Side-chain swaps in a minibinder for a YgiT-type zinc finger protein

The starting design is a helical minibinder of 90 residues that rests its second and third helices against the target, a YgiT-type zinc finger domain-containing protein from Viridibacillus. All structures and binding effects here are computed, not measured.

Target sequence: MICGKCDCEKKPALVVQNFKLNGGELHIQNIPSSLCDCDVWIAPSIRMELQRYATENSHLQGIHNISFEEI

Starting design: MTIEEALRELEKFREPNPIEFRAIVRSARRAREKSPLYARMMAEYMVREYEREVRENPSEADFHRAVIAFFRAVAAQAAKDEGHHGAASQ

Folding the sequences together gives this model.
Amino acid sequence: MICGKCDCEKKPALVVQNFKLNGGELHIQNIPSSLCDCDVWIAPSIRMELQRYATENSHLQGIHNISFEEI
Amino acid sequence: MTIEEALRELEKFREPNPIEFRAIVRSARRAREKSPLYARMMAEYMVREYEREVRENPSEADFHRAVIAFFRAVAAQAAKDEGHHGAASQ
């Protein structure tokens, strides 16, 4: 996979995304992605699952860590 | 194509893409459980997103076309469930 921005090959990787909640933070780990030096790509269906989980858990307090496979 | 037929084709890509495959199937299941309207709108959105992926990431095009076919089948069934009169199932 070639990045359209930098002409580099994108490589598979696992990334973390952090979501700000209504009094906490949610850190979702081990998210499948494709990376190059200038960009990260996460599949549309994976992004939808991230959004769903963050919305469902918007009331969590403090910092919560979870692997993508658990959501 | 039916959802079952499209899922069978999509399942051929499960081993290389197990986490994305699960996300695709779960998102479709949840949308269909909400309502036919929500399922159709979600599935049409996903078709547009994955069509962009086919154009921008051609190395995965076979997989992404199978995903498109799956979400198209979801949208077609949802349209029938809404009482919609589109071209689905002629």

On binder helix 2, Ile19, Glu20 and Ala23 cover a target patch that includes Pro32, Ala43 and Ile46, while Arg30 forms a salt bridge with target Glu49. On helix 3, Met46 and Tyr50 meet target Pro44 and Ser45, and Glu53 hydrogen-bonds to target Trp41.

Each step changes the parent sequence, meaning the best binder so far, and swaps carry forward only when the variant ranks higher.

1. Would swapping asparagine 57 to glutamine let the binder outcompete the parent sequence? Yes, it is predicted to, and the swap is kept. This loop residue leaves target Met1 to lie against target Trp41, while binder Glu20 loses touch with target Ile46. The extra methylene probably gives it the reach to use the broad indole ring.

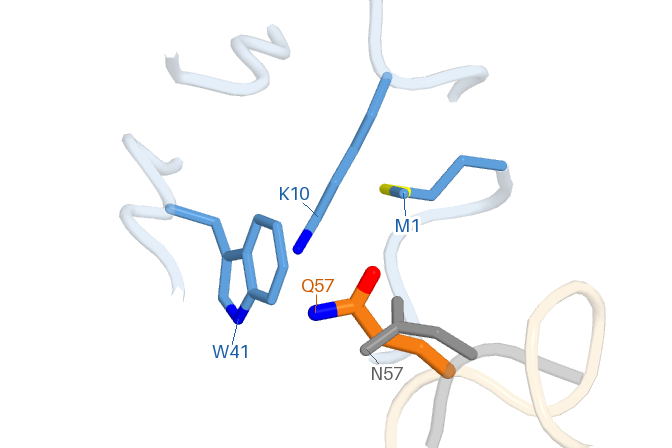
Asparagine 57 to glutamine, with the old side chain gray, the new one orange, and target Met1, Lys10 and Trp41 blue. Here and below, any dashes link polar atoms that lie close in one sampled model; the description keeps to bonds found in a majority of the models.

2. Are isoleucine 19 to valine and methionine 46 to isoleucine favourable for binding? No, the pair is predicted to be unfavourable. Val19 keeps target Pro32 but loses Phe68 and Glu69. Ile46 only grazes target Ser45, where methionine lay across Pro44, Ser45 and Met48. Lost packing at either site could be responsible.

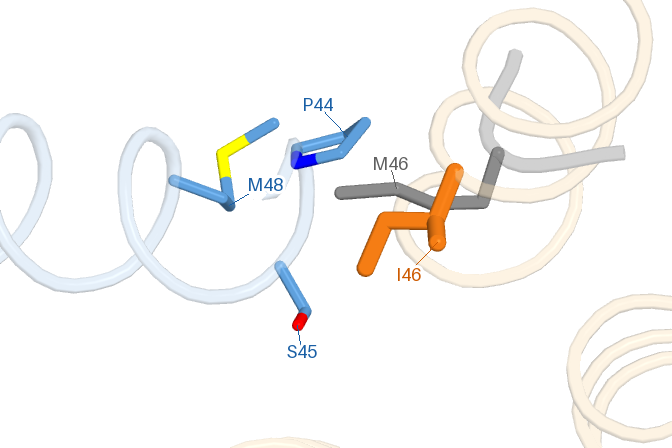
Methionine 46 to isoleucine, beside target Pro44, Ser45 and Met48.

3. Should serine 27 to asparagine and tyrosine 38 to glutamate go forward? Yes, together they boost predicted binding and are kept. Serine hardly reached the target, whereas Asn27 hydrogen-bonds to target Ser45 and Glu49 and rests against Met48. Position 38 has no lasting contact either way, so the new amide is the likelier cause, though it is not tested alone.

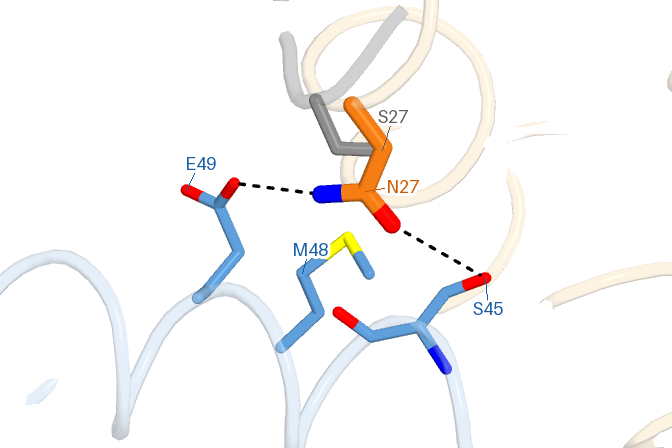
Serine 27 to asparagine, with target Ser45, Met48 and Glu49.

4. Would you expect asparagine 27 to leucine, arginine 30 to aspartate and methionine 46 to tyrosine to destabilise the complex? Yes, the predicted loss is large. No reliable pose emerges, so only the old contacts offer clues. Leucine cannot make asparagine's side-chain hydrogen bonds, aspartate may repel target Glu49, and tyrosine may crowd the space methionine filled.

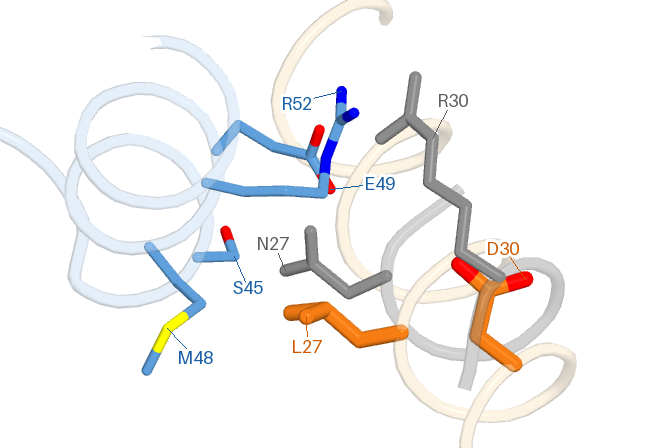
Asparagine 27 to leucine and arginine 30 to aspartate, with target Ser45, Met48, Glu49 and Arg52.

5. Would the design bind better or worse after arginine 22 to glycine, asparagine 27 to glycine and tyrosine 50 to methionine? Far worse, by prediction. Met50 still touches target Pro44, but binder positions 27 and 50 both lose their hydrogen bonds to target Ser45. Arg22 had no stable contact to lose, although two new glycines may loosen helix 2.

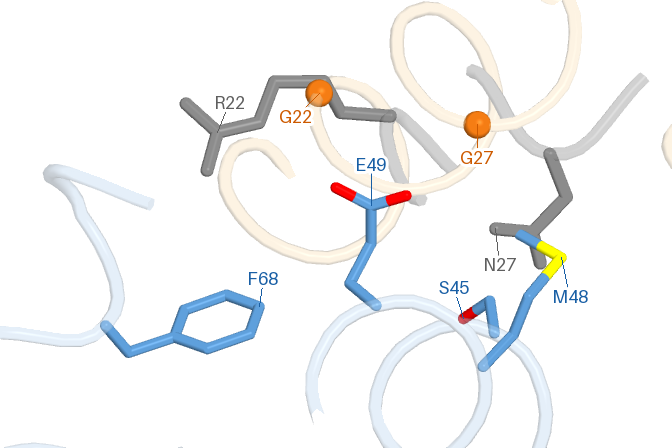
Asparagine 27 and arginine 22 to glycine, with target Ser45, Met48, Glu49 and Phe68.

6. What would isoleucine 19 to proline and histidine 64 to phenylalanine do to binding? They are predicted to strengthen it, and both stay. Phe64, on helix 4, reaches target Trp41, which histidine did not engage. Pro19 keeps target Pro32 but gives up Phe68. The added aromatic packing may explain the gain, and proline is often comfortable at the start of a helix.

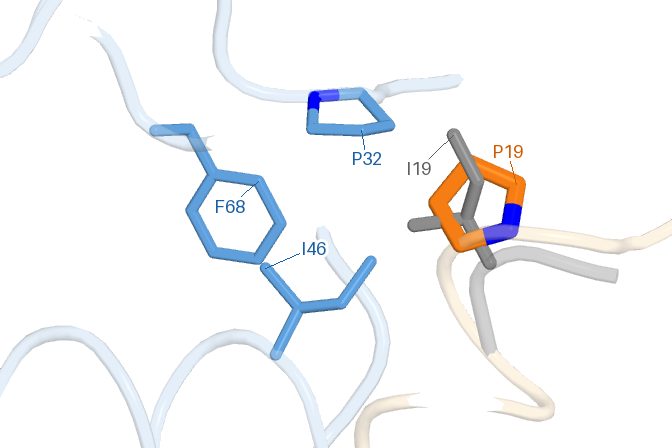
Isoleucine 19 to proline, near target Pro32, Ile46 and Phe68.

7. Would a variant with proline 16 to alanine and methionine 46 to leucine outcompete the parent sequence? Plausibly not; they are modelled as evenly matched, so the parent stands. Leu46 holds target Pro44 and Met48 while releasing Ser45, which suggests that this much packing suffices. Binder position 16 sits in a loop without steady target contact.

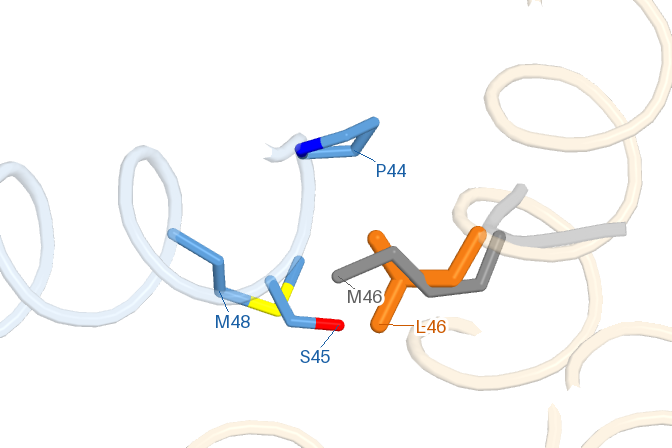
Methionine 46 to leucine, with target Pro44, Ser45 and Met48.

8. Is it favourable to combine proline 18 to glutamate, methionine 46 to leucine and alanine 78 to glycine? Yes, predicted binding improves, and all three carry forward. Leu46 sits as in step 7, neither Glu18 nor Gly78 engages the target, and binder Arg26 loses both a hydrogen bond to target Ile71 and its closeness to target Arg52. Less charge repulsion might help, but the contacts do not clearly explain the gain.

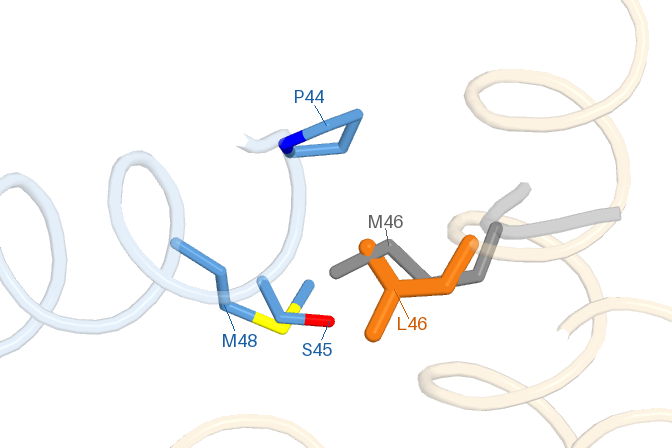
Methionine 46 to leucine in this variant, beside target Pro44, Ser45 and Met48.

9. Should proline 19 to isoleucine, arginine 52 to lysine and glutamate 53 to serine be adopted? No, they badly undermine predicted binding. Ser53 loses the hydrogen bond to target Trp41 and most of the packing against Trp41 and Pro44, making it the main suspect. Ile19 still meets target Pro32, and binder position 52 has no settled contact before or after.

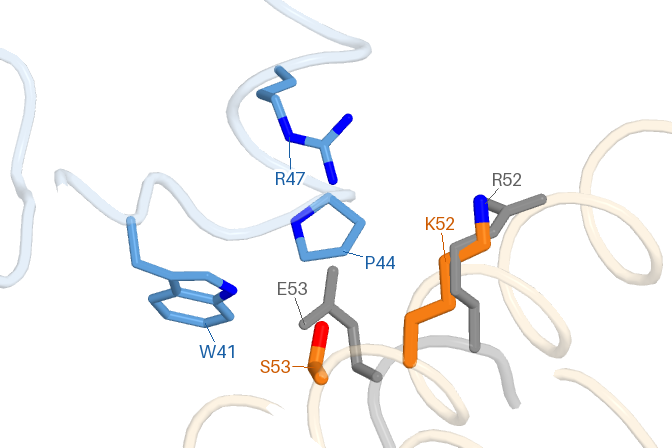
Glutamate 53 to serine and arginine 52 to lysine, with target Trp41, Pro44 and Arg47.

10. Would swapping the binder's glutamate 49 to leucine destabilise the complex? No, computed stability stays about the same. Leucine preserves the packing against target Pro44 but gives up the salt bridge to target Arg47. That bridge apparently adds little, as is common when water competes for the charges.

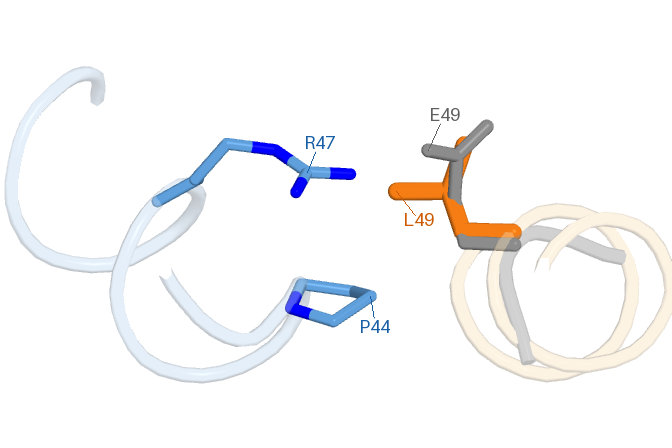
Glutamate 49 to leucine, beside target Pro44 and Arg47.

11. Is binding better or worse after arginine 26 to lysine, arginine 30 to threonine and glutamate 49 to glutamine? Neither; it is expected to be similar. Lys26 maintains a salt bridge to target Glu49, while Thr30 and Gln49 lose their bridges to target Glu49 and Arg47, respectively. New hydrogen bonds from binder Lys26 and Asn27 may compensate.

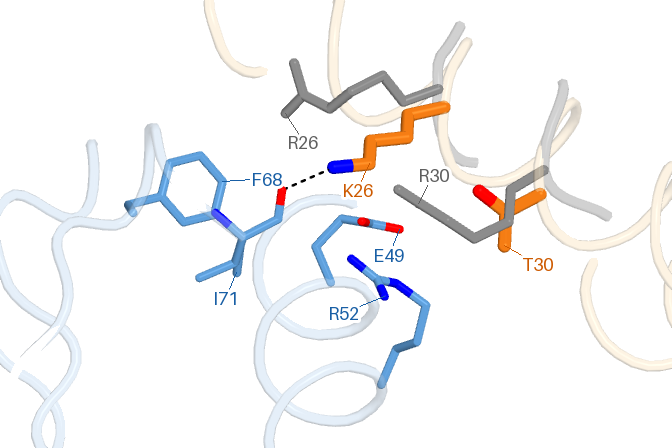
Arginine 26 to lysine and arginine 30 to threonine, with target Glu49, Arg52, Phe68 and Ile71.

12. What would you expect from leucine 46 to glutamine, glutamine 57 to asparagine and phenylalanine 64 to histidine? Predicted binding hardly changes. Asn57 and His64 only brush target Trp41, but Gln46 retains leucine's packing and adds a hydrogen bond to the backbone of target Pro44. Gains and losses may cancel.

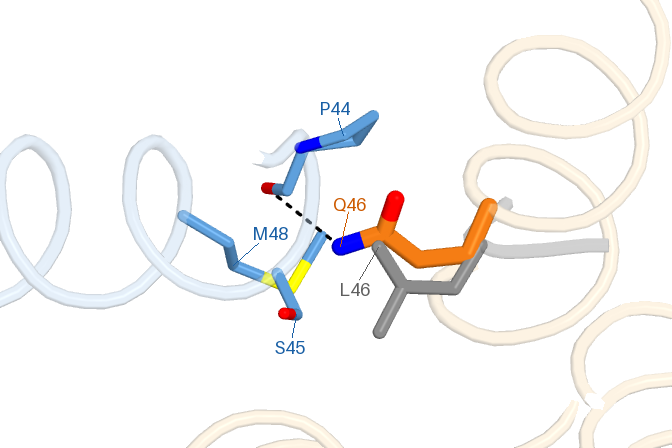
Leucine 46 to glutamine, with target Pro44, Ser45 and Met48.

13. Would a binder with tyrosine 50 to methionine and glutamate 53 to isoleucine outcompete the parent sequence? No, it is predicted to lose by a wide margin. It cannot be placed on the target with confidence. The old side chains hydrogen-bonded to target Ser45 and Trp41, so making both nonpolar probably removes central anchors.

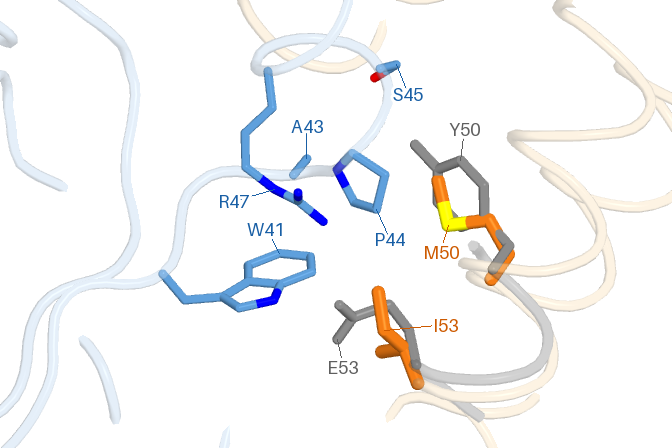
Glutamate 53 to isoleucine and tyrosine 50 to methionine, with target Trp41, Pro44 and Ser45.

14. Are glutamate 20 to tyrosine and leucine 46 to asparagine favourable swaps? Together they are predicted to be neutral. Glutamate touched only target Ala43, whereas Tyr20 also covers target Pro32, Trp41 and Ile46 and hydrogen-bonds to Ser33 and Ser34. Asn46 trades its packing for a hydrogen bond to target Ser45. That trade may offset any benefit from tyrosine, or the added contacts may simply be worth little.

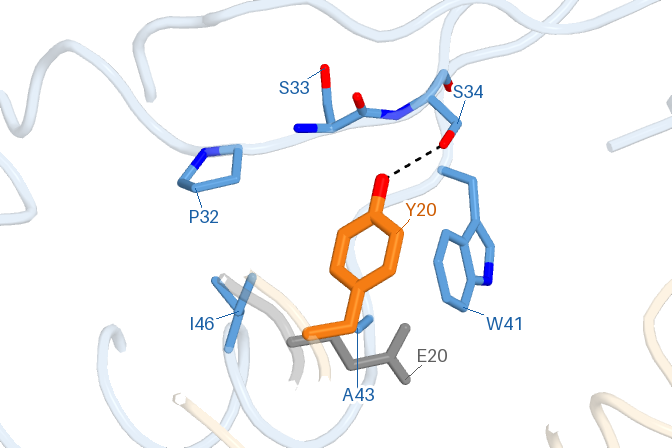
Glutamate 20 to tyrosine, among target Pro32, Ser33, Ser34, Trp41, Ala43 and Ile46.

15. Should proline 19 to isoleucine and glutamate 53 to serine go forward as a pair? No, they weaken modelled binding. Ile19 regains target Phe68, yet Ser53 again scarcely reaches target Trp41 and Pro44, suggesting that serine is too short. The drop is milder than in step 9, which also changed binder Arg52; the contacts leave that difference unclear.

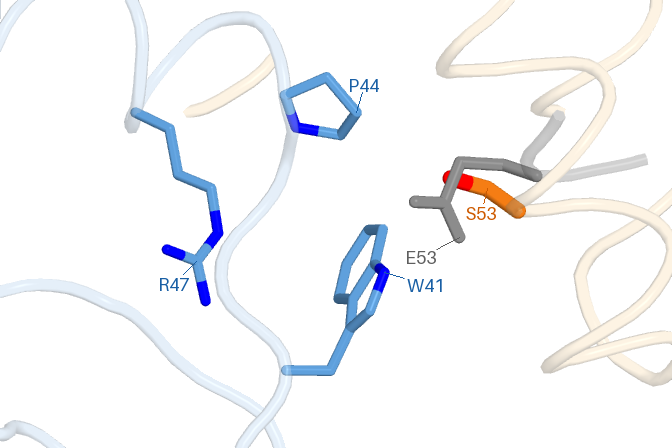
Glutamate 53 to serine, near target Trp41, Pro44 and Arg47.

16. Would proline 16 to alanine, tyrosine 45 to glutamate and glycine 83 to leucine destabilise the complex? No, its predicted stability holds level. Binder Glu45 lies against target Met48 as tyrosine did, so a ring seems unnecessary there. The other two positions make no regular contact with the target.

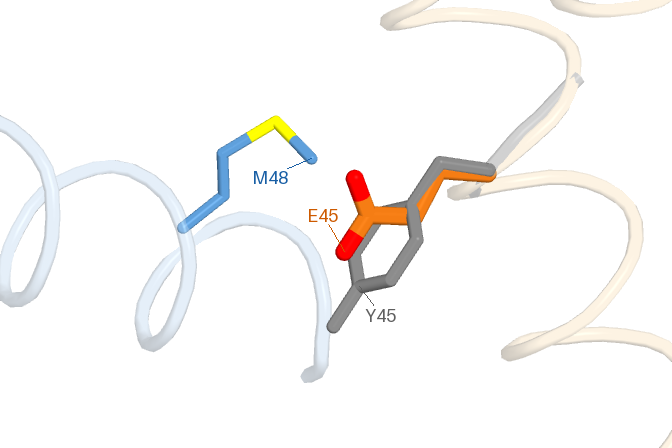
Tyrosine 45 to glutamate, beside target Met48.

17. Would the design bind better or worse with glutamate 20 to isoleucine and asparagine 27 to tyrosine? Worse, as computed. Tyr27 leans on target Met48 and Glu49 but lacks asparagine's hydrogen bond to the Ser45 backbone, and position 20 shifts from target Ala43 to Trp41. Binder Ala23 also leaves target Ser45, hinting that the new side chains disturb the seating of helix 2.

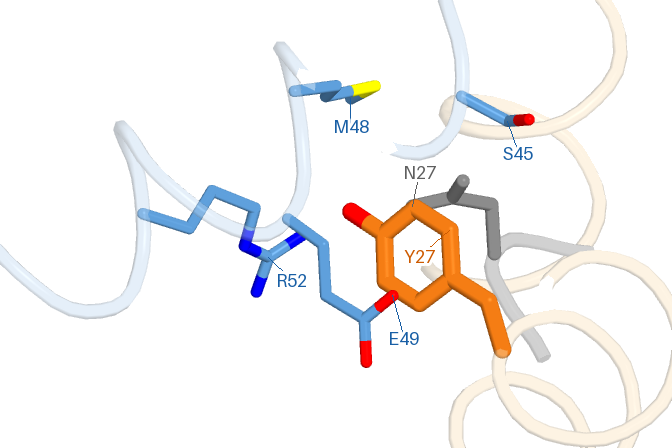
Asparagine 27 to tyrosine, with target Ser45, Met48, Glu49 and Arg52.

18. What would proline 16 to alanine and glutamine 57 to asparagine do to binding strength? Probably nothing, according to the prediction. Asn57 returns from target Trp41 to Met1, undoing step 1 at no evident cost. Glutamine may matter less now that binder Phe64 also touches that tryptophan.

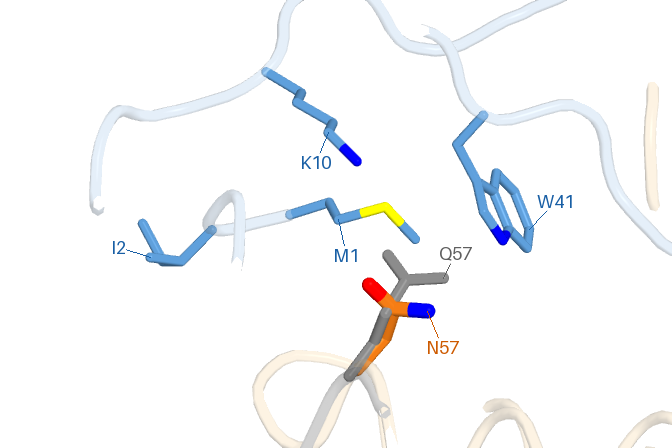
Glutamine 57 to asparagine, with target Met1, Ile2, Lys10 and Trp41.

19. Would a variant with isoleucine 24 to valine and glutamate 53 to glutamine outcompete the parent sequence? Plausibly not; the predictions are about even. Gln53 preserves the hydrogen bond to target Trp41 and the packing against Trp41 and Pro44, so length and polarity seem to count for more than charge. Either residue at position 24 merely skims target Ser45.

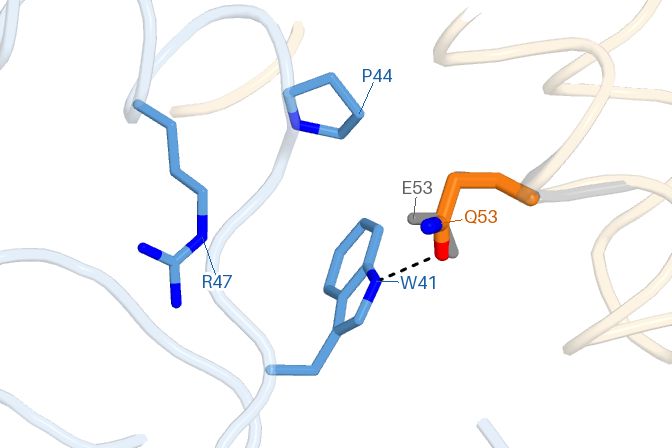
Glutamate 53 to glutamine, beside target Trp41, Pro44 and Arg47.

The best design overall comes from step 8, with a confidently modelled interface and far better predicted binding than the start. Its new residues are Glu18, Pro19, Asn27, Glu38, Leu46, Gln57, Phe64 and Gly78.

Final design: MTIEEALRELEKFREPNEPEFRAIVRNARRAREKSPLEARMMAEYLVREYEREVREQPSEADFFRAVIAFFRAVAAQGAKDEGHHGAASQ

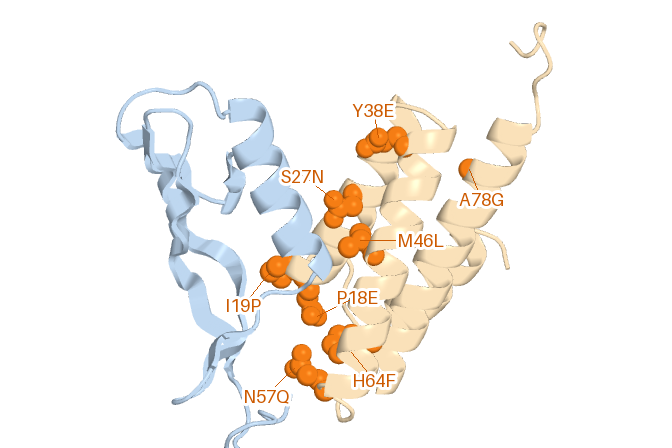
The whole final complex, with the target pale blue, the binder pale orange and the side chains that differ from the start as orange spheres.

The predictions favour a binder centred on target Trp41, Pro44, Ser45 and Met48. Although most swaps came in groups, three binder positions appear to carry the interface: asparagine at 27 and tyrosine at 50, both hydrogen-bonding to target Ser45, and glutamate or glutamine at 53, long enough to bond with target Trp41. Binder Gln57 and Phe64 add packing around that tryptophan, though neither looks indispensable.

At binder position 46, methionine, leucine and glutamine all reach target Pro44 and Met48 and appear acceptable, as does proline at 19 against target Pro32. Binder positions 45 and 49 tolerate change, and the salt bridge to target Arg47 seems optional. The predictions argue against combinations that put glycine, leucine or tyrosine at 27, replace Tyr50 with methionine, make 53 short or nonpolar, or thin the packing at 19 and 46 with valine and isoleucine.